Scientist: The target is a helix-turn-helix type 11 domain protein from Acetivibrio thermocellus, possibly just one domain of it: MELVIVLPPQVTCRAYDEFDESCIEKCDNGWFRVTAKVAEDNWLYSFLRSLGKDVCIISPEHLKEKFKQEDIKTL

The starting nanobody is: QVQLVESGGGLVQTGGSLRLSCAASGRTSSLANMGWFRQAPGKEREFVSSIYLRSGRTFYANSVKGRFTISRDNAKNTVYLQMNSLKAEDTAVYYCAARLKFPPTSSSEYPKYYWGQGTQVTVSS

This is the structural model for those sequences.
């Protein structure tokens, strides 16, 4: 599955811990976009929940829908 | 490909200490996390501790907090588990585990776990 998320600068350490450097792109506003191949499992859900207010899920759409009920930081 | 070799297991009395080592070889630059799981006879493998290799962030199971300390030496591609105040319930085979970073979408690889063969820790009264 392809995951696209955007993260603020204060959590970039967590992005570099988890994702290959080639997955990470700095945006014009100082935020970081991560585009990576992931498995959809409970570990991924726990990781995304741990970022709660600090993560914005861009795609896939079904993950955006899943996390609307648990977090206010989906676009 | 990554290979993991554990060492440092053995027999120790209750209250004693052991230090486990896990050396990684192969494509170690792609590793995100390394850690330890354990399995006692007749029980499921359980998480013990892990460390992120880049940041040094650490995690511990509640049963080992305050007694076990995980650390890393990135120059040697090795992680350590210092086990203090050992109890009989700590008796298990301890497995080193490593997890790859998530790859770009163009990669044919998926996040993958590598496991060592395990090292026995026996705590006697």

Where do they meet?

Colleague: All the structures and binding outcomes here come from computation, not measurement, and numbering runs sequentially along each chain. The binder's CDR2 faces target Tyr16, Asp17 and Glu18. Its CDR3 runs past target Phe19, Asp20 and Trp43 to a strand carrying Lys37 and Val38.

Scientist: What about editing binder asparagine 33 to proline? In CDR1, it has no stable hold on the target.

Colleague: Computed binding is about unchanged. Proline makes no lasting contact either, and the starting design remains the current lead.

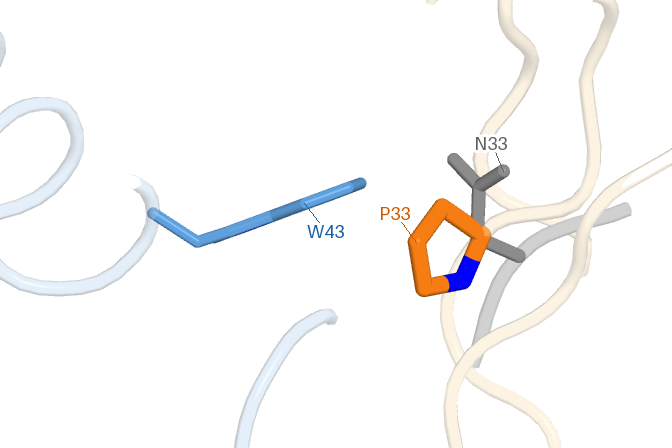
Asparagine 33 to proline near target Trp43, with the old side chain gray, the new one orange and target residues blue. Only one of the repeated predictions is pictured each time, with dashes for its possible hydrogen bonds; the text goes by what most predictions agree on, which may be fewer bonds.

Scientist: Take lysine 101 to tyrosine with proline 103 to serine, in CDR3. The lysine lies against target Glu18, Phe19 and Asp20; the proline shares a backbone hydrogen bond with target Lys37.

Colleague: That candidate is predicted to weaken binding. Tyrosine adds target Asp17 and serine keeps the bond, but binder Pro104 and Thr105 lose packing. Removing a positive charge beside acids, or loosening the loop, could be responsible.

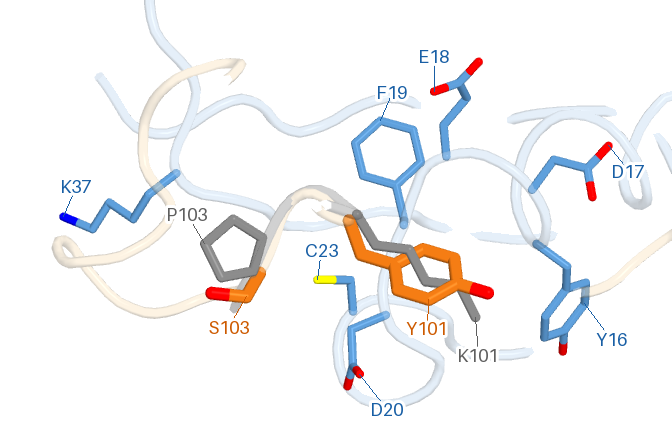
Lysine 101 to tyrosine and proline 103 to serine, with target Tyr16 through Asp20, Cys23 and Lys37.

Scientist: And serine 108 to glycine? That CDR3 serine only grazes target Lys37.

Colleague: The prediction is essentially level. Glycine grazes it too, suggesting the side chain contributes little. The current lead stands.

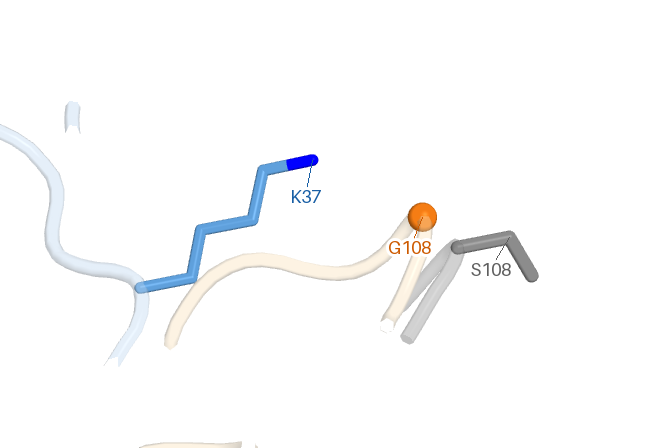
Serine 108 to glycine beside target Lys37.

Scientist: How does arginine 57 to tyrosine fare? In CDR2, it forms a salt bridge with target Asp17 but sits near the like charge of target Arg14.

Colleague: Computed binding goes down. Tyrosine finds no consistent partner, so here losing the bridge probably outweighs relieving the repulsion.

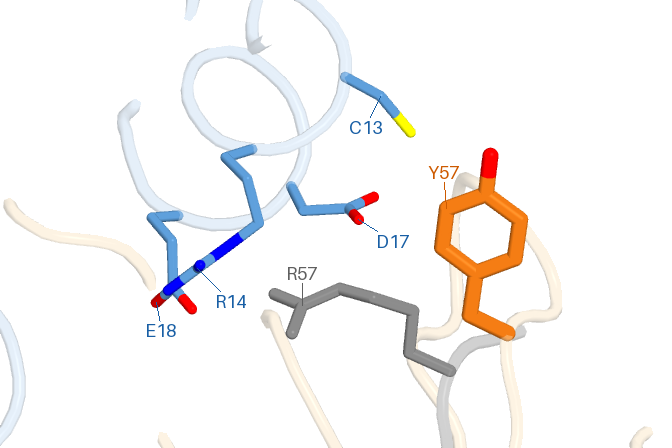
Arginine 57 to tyrosine, with target Cys13, Arg14, Asp17 and Glu18.

Scientist: Consider tyrosine 52 to valine with lysine 101 to arginine. The CDR2 tyrosine rests on target Asp17 and Glu18, hydrogen bonding to the latter; the lysine spans target Glu18 through Asp20.

Colleague: The pair comes out behind in the prediction. Valine touches only Asp17 and cannot hydrogen bond through its side chain, while arginine keeps the charge but misses Asp20. Either might hurt.

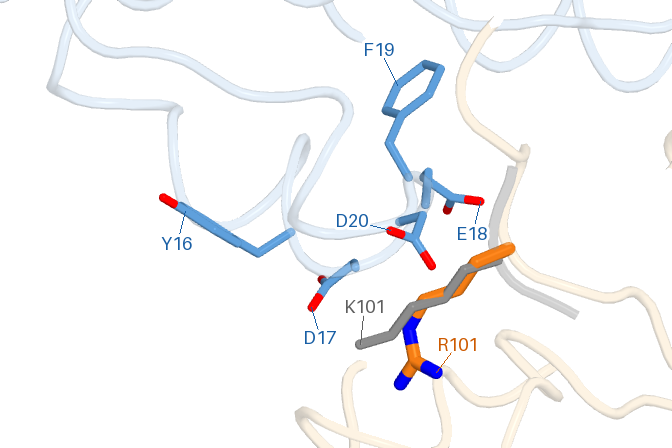
Lysine 101 to arginine beside target Tyr16 through Asp20.

Scientist: What of arginine 54 to tyrosine with phenylalanine 102 to aspartate? The arginine leans on target Tyr16. The phenylalanine contacts target Glu18, Phe19, Val38 and Trp43, and bonds backbone to backbone with Glu18 and Asp20.

Colleague: They are predicted to diminish binding sharply, and no reliable pose emerges. A carboxylate in a greasy pocket flanked by acids is a plausible cause, though the edits aren't separated.

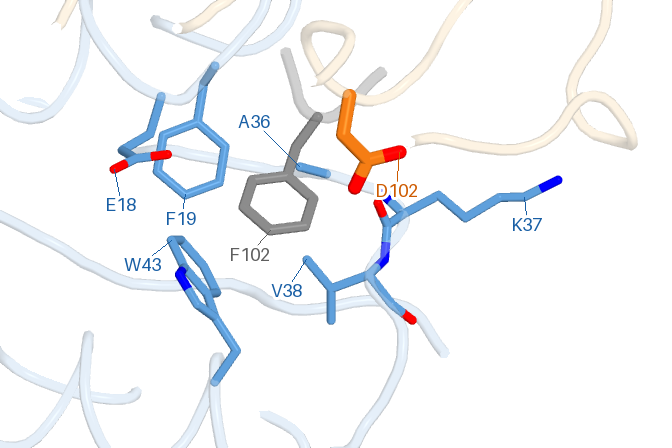
Phenylalanine 102 to aspartate, laid onto the earlier design's pose, with target Glu18, Phe19, Val38 and Trp43.

Scientist: Suppose we take serine 55 to arginine and tyrosine 110 to arginine. The CDR2 serine hydrogen bonds to target Asp17 through both side chain and backbone; the CDR3 tyrosine lies against target Lys37.

Colleague: Computed binding goes down. Binder Arg55 touches target Cys13 and Asp17 without those bonds, and the Asp17 salt bridge passes from binder Arg57 to Arg54. Binder Arg110 hardly reaches Lys37, perhaps because like charges repel.

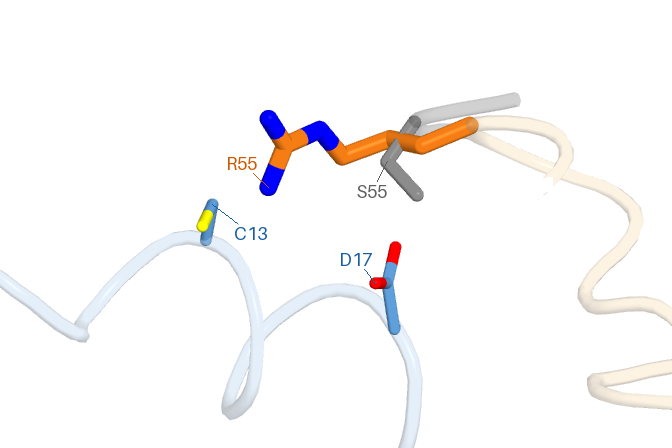
Serine 55 to arginine, with target Cys13 and Asp17.

Scientist: And from those same contacts, serine 55 to glycine with tyrosine 110 to arginine?

Colleague: This candidate also comes out behind in the prediction. Glycine keeps only the backbone bond to target Asp17, and the arginine has no settled contact. Both candidates sacrifice the serine hydroxyl and the tyrosine ring, so either could matter.

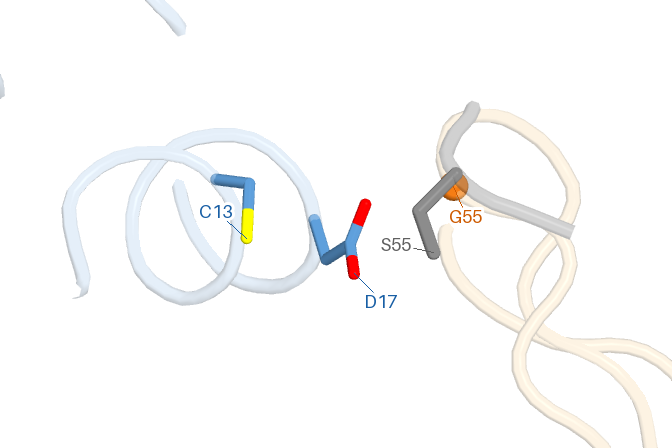
Serine 55 to glycine, with target Cys13 and Asp17.

Scientist: How about tyrosine 52 to histidine alone, where the tyrosine packs against target Asp17 and Glu18 and bonds to Glu18?

Colleague: It is predicted to weaken binding. Histidine keeps all those interactions, so the contacts don't explain the drop. The starting design is still the current lead.

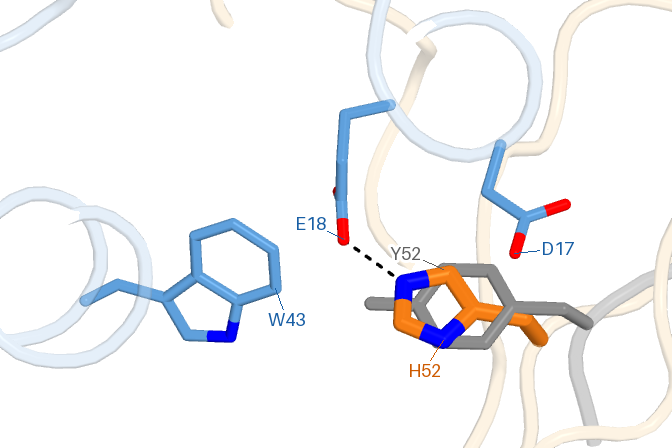
Tyrosine 52 to histidine, with target Asp17, Glu18 and Trp43.

Scientist: Now asparagine 33 to proline with phenylalanine 102 to tyrosine. The asparagine lacks a partner, and the phenylalanine sits among target Glu18, Phe19, Val38 and Trp43.

Colleague: Computed binding goes up, making this the current lead. Tyrosine keeps the backbone bonds and packing, except with target Trp43, which now meets binder Pro33 and framework Phe37. Binder Arg54 takes over the bridge to target Asp17 from Arg57. Proline alone was neutral, so the tyrosine seems to matter, perhaps together with it, by letting the tryptophan settle against a different nonpolar surface.

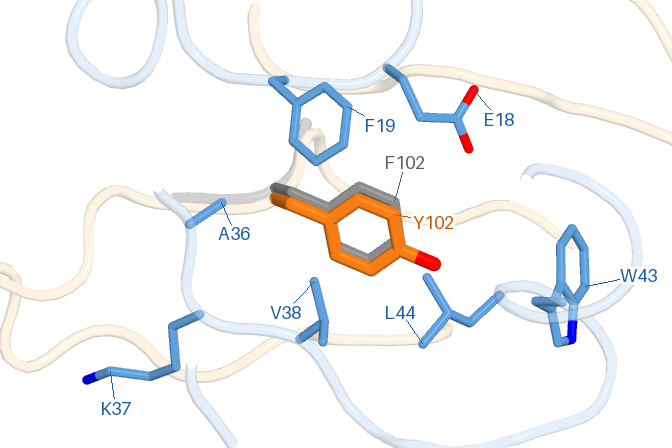
Phenylalanine 102 to tyrosine, with target Glu18, Phe19, Val38, Trp43 and Leu44.

Scientist: From there, what does tyrosine 102 to leucine do? The ring touches target Glu18, Phe19 and Val38.

Colleague: It is predicted to diminish binding. Leucine keeps the backbone bonds but trades packing on target Glu18 for Trp43, which leaves binder Pro33 and Phe37. Being hydrophobic apparently isn't enough here.

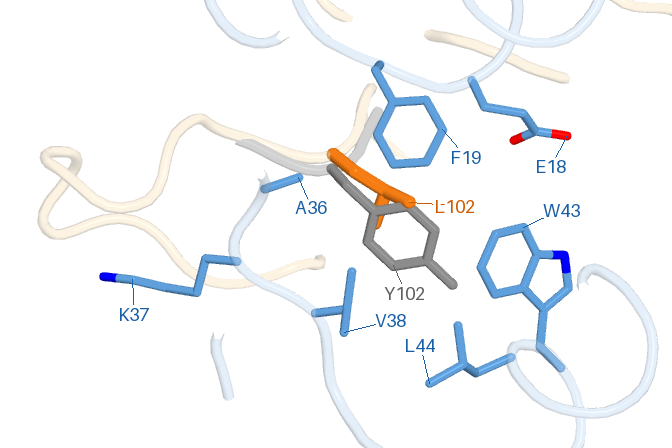
Tyrosine 102 to leucine, with target Glu18, Phe19, Val38 and Trp43.

Scientist: Take arginine 57 to tyrosine with threonine 105 to valine. The arginine now lies against target Arg14; the CDR3 threonine touches target Glu2, Thr35 and Ala36.

Colleague: Together they are predicted to boost binding, and both enter the current lead. Tyrosine packs against target Arg14 and Ser50, while valine keeps the threonine's contacts with a less polar surface. Unlike before, the arginine has no salt bridge to lose, so relieving repulsion may now pay. The valine could contribute too.

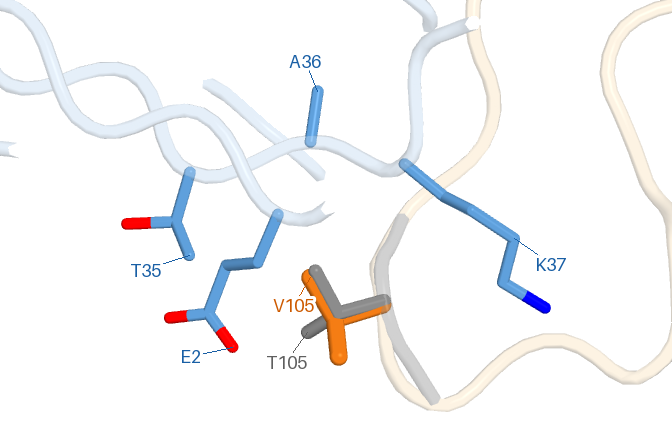
Threonine 105 to valine, with target Glu2, Thr35, Ala36 and Lys37.

Scientist: What about tyrosine 52 to leucine with tyrosine 102 to proline? The first hydrogen bonds to target Glu18; the second fills its pocket and bonds to the backbone of target Glu18 and Asp20.

Colleague: Computed binding goes down steeply, with no trustworthy pose. Proline has neither a backbone NH to donate nor an aromatic ring, which may explain it, although leucine also removes a hydrogen bond.

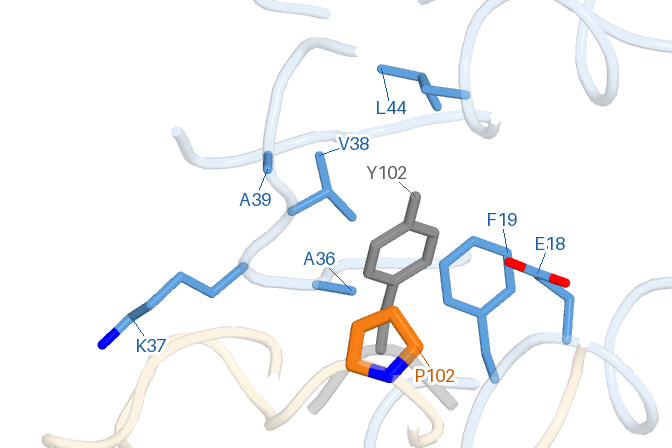
Tyrosine 102 to proline, with target Glu18, Phe19, Val38 and Leu44.

Scientist: And phenylalanine 59 to glutamine with tyrosine 102 to tryptophan? The CDR2 phenylalanine covers target Ser46 and Ser50; the tyrosine meets target Glu18, Phe19 and Val38.

Colleague: The prediction puts this candidate behind. Tryptophan adds a hydrogen bond to target Glu18 and contact with Ala39, but glutamine only skims the serines, and binder Tyr57 and Tyr110 lose some packing. Those losses may outweigh the gains, so tryptophan's own effect is unclear.

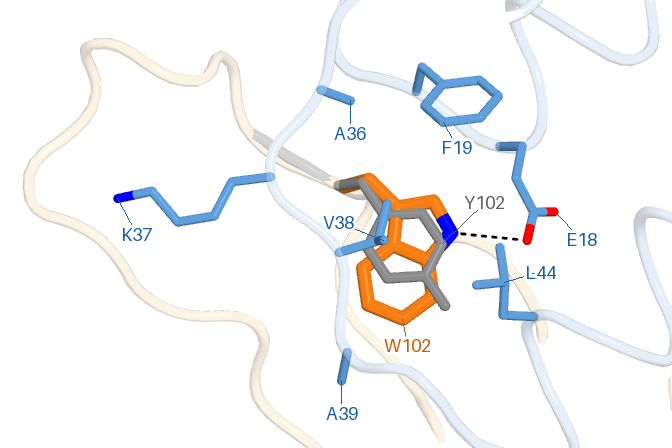
Tyrosine 102 to tryptophan, with target Glu18, Phe19, Val38 and Ala39.

Scientist: Consider tyrosine 52 to serine, at the ring that lies on target Asp17 and Glu18 and bonds to Glu18.

Colleague: That is predicted to strengthen binding and becomes the current lead. Serine hydrogen bonds to target Asp17 instead. Binder Lys101 gains a bond to the backbone of target Tyr16, and binder Arg99 and Phe47 pick up target Trp43 and Ser46, respectively. A small polar residue may allow a closer fit while offering a bond that valine and leucine cannot.

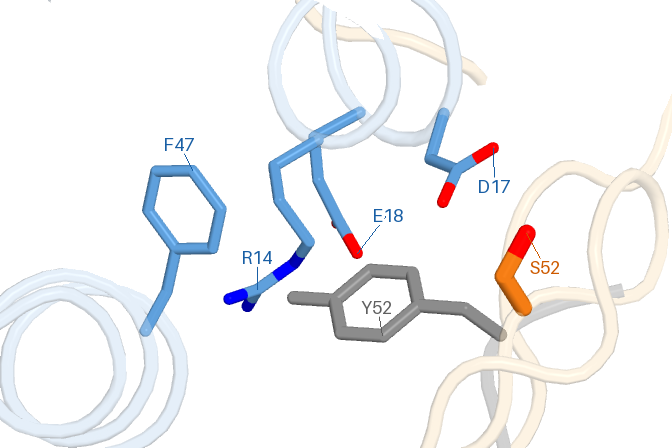
Tyrosine 52 to serine, with target Arg14, Asp17, Glu18 and Phe47.

Scientist: How about tyrosine 57 to glycine with tyrosine 102 to phenylalanine? The first now packs against and hydrogen bonds to target Arg14; the second touches target Phe19 and Val38.

Colleague: They come out far behind in the prediction. Phenylalanine preserves the tyrosine's contacts, whereas glycine loses hold of the target, and binder Arg54 loses its bond to target Cys13. That points toward position 57, though the missing hydroxyl at 102 may also count.

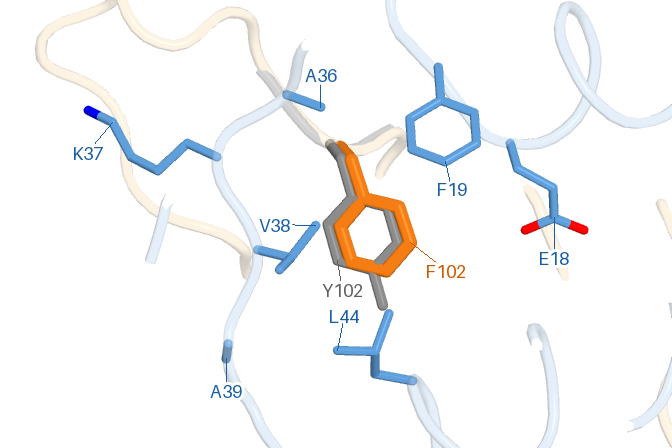
Tyrosine 102 to phenylalanine, with target Glu18, Phe19, Val38 and Leu44.

Scientist: And arginine 99 to phenylalanine with lysine 101 to methionine? The CDR3 arginine forms a salt bridge with target Glu18 and touches Trp43. The lysine bonds to target Tyr16's backbone and spans Glu18 through Asp20.

Colleague: These are predicted to weaken binding greatly. Some packing survives, but the bridge, the bond and the Asp20 contact vanish, and binder Arg54 lets go of target Cys13, Tyr16 and Asp17. Stripping two positive charges from beside an acidic patch is the likely cost.

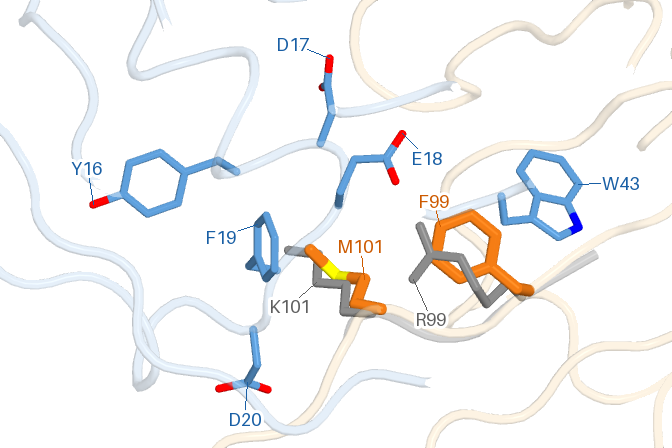
Lysine 101 to methionine and arginine 99 to phenylalanine, with target Tyr16 through Asp20 and Trp43.

Scientist: Which design is best overall?

Colleague: The one carrying asparagine 33 to proline, tyrosine 52 to serine, arginine 57 to tyrosine, phenylalanine 102 to tyrosine and threonine 105 to valine. It comes out far ahead of the start in the prediction, with a confidently modelled interface.

Its sequence is: QVQLVESGGGLVQTGGSLRLSCAASGRTSSLAPMGWFRQAPGKEREFVSSISLRSGYTFYANSVKGRFTISRDNAKNTVYLQMNSLKAEDTAVYYCAARLKYPPVSSSEYPKYYWGQGTQVTVSS

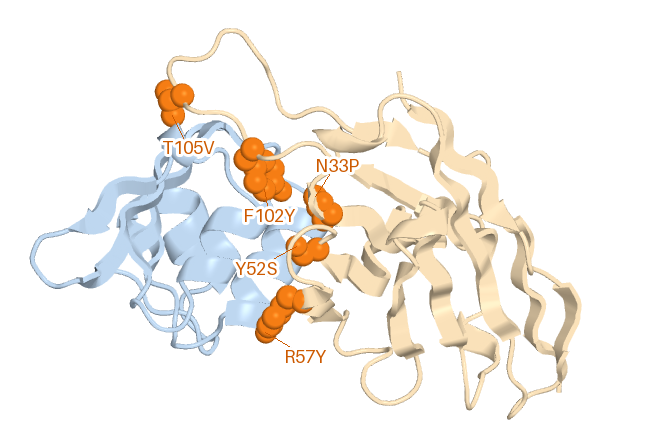
The whole final complex, with the target pale blue, the binder pale orange and side chains that differ from the start as orange spheres.

Scientist: So what does this target want from a binder?

Colleague: The predictions favor positive charge and small hydroxyls around the target's acidic Asp17 to Asp20 stretch: binder Arg54, Arg99 and Lys101, with Ser52 and Ser55. They favor tyrosine at binder 102, its ring against target Phe19 and Val38 and its backbone bonded to Glu18 and Asp20.

Target Trp43 suits a largely nonpolar cradle, including binder Pro33, Phe37, Phe47 and Phe59. Along the target's strands, the favored design has binder Pro103 and Tyr110 at Lys37, and Val105 at Thr35 and Ala36. Binder Tyr57 suits target Arg14, apparently once another residue supplies the bridge to Asp17.

The predictions argue against leucine at 102 and histidine at 52. Judging only from paired edits, they also discourage aspartate or proline at 102, glycine at 57, arginine at 110, and removing the charges at 99 and 101.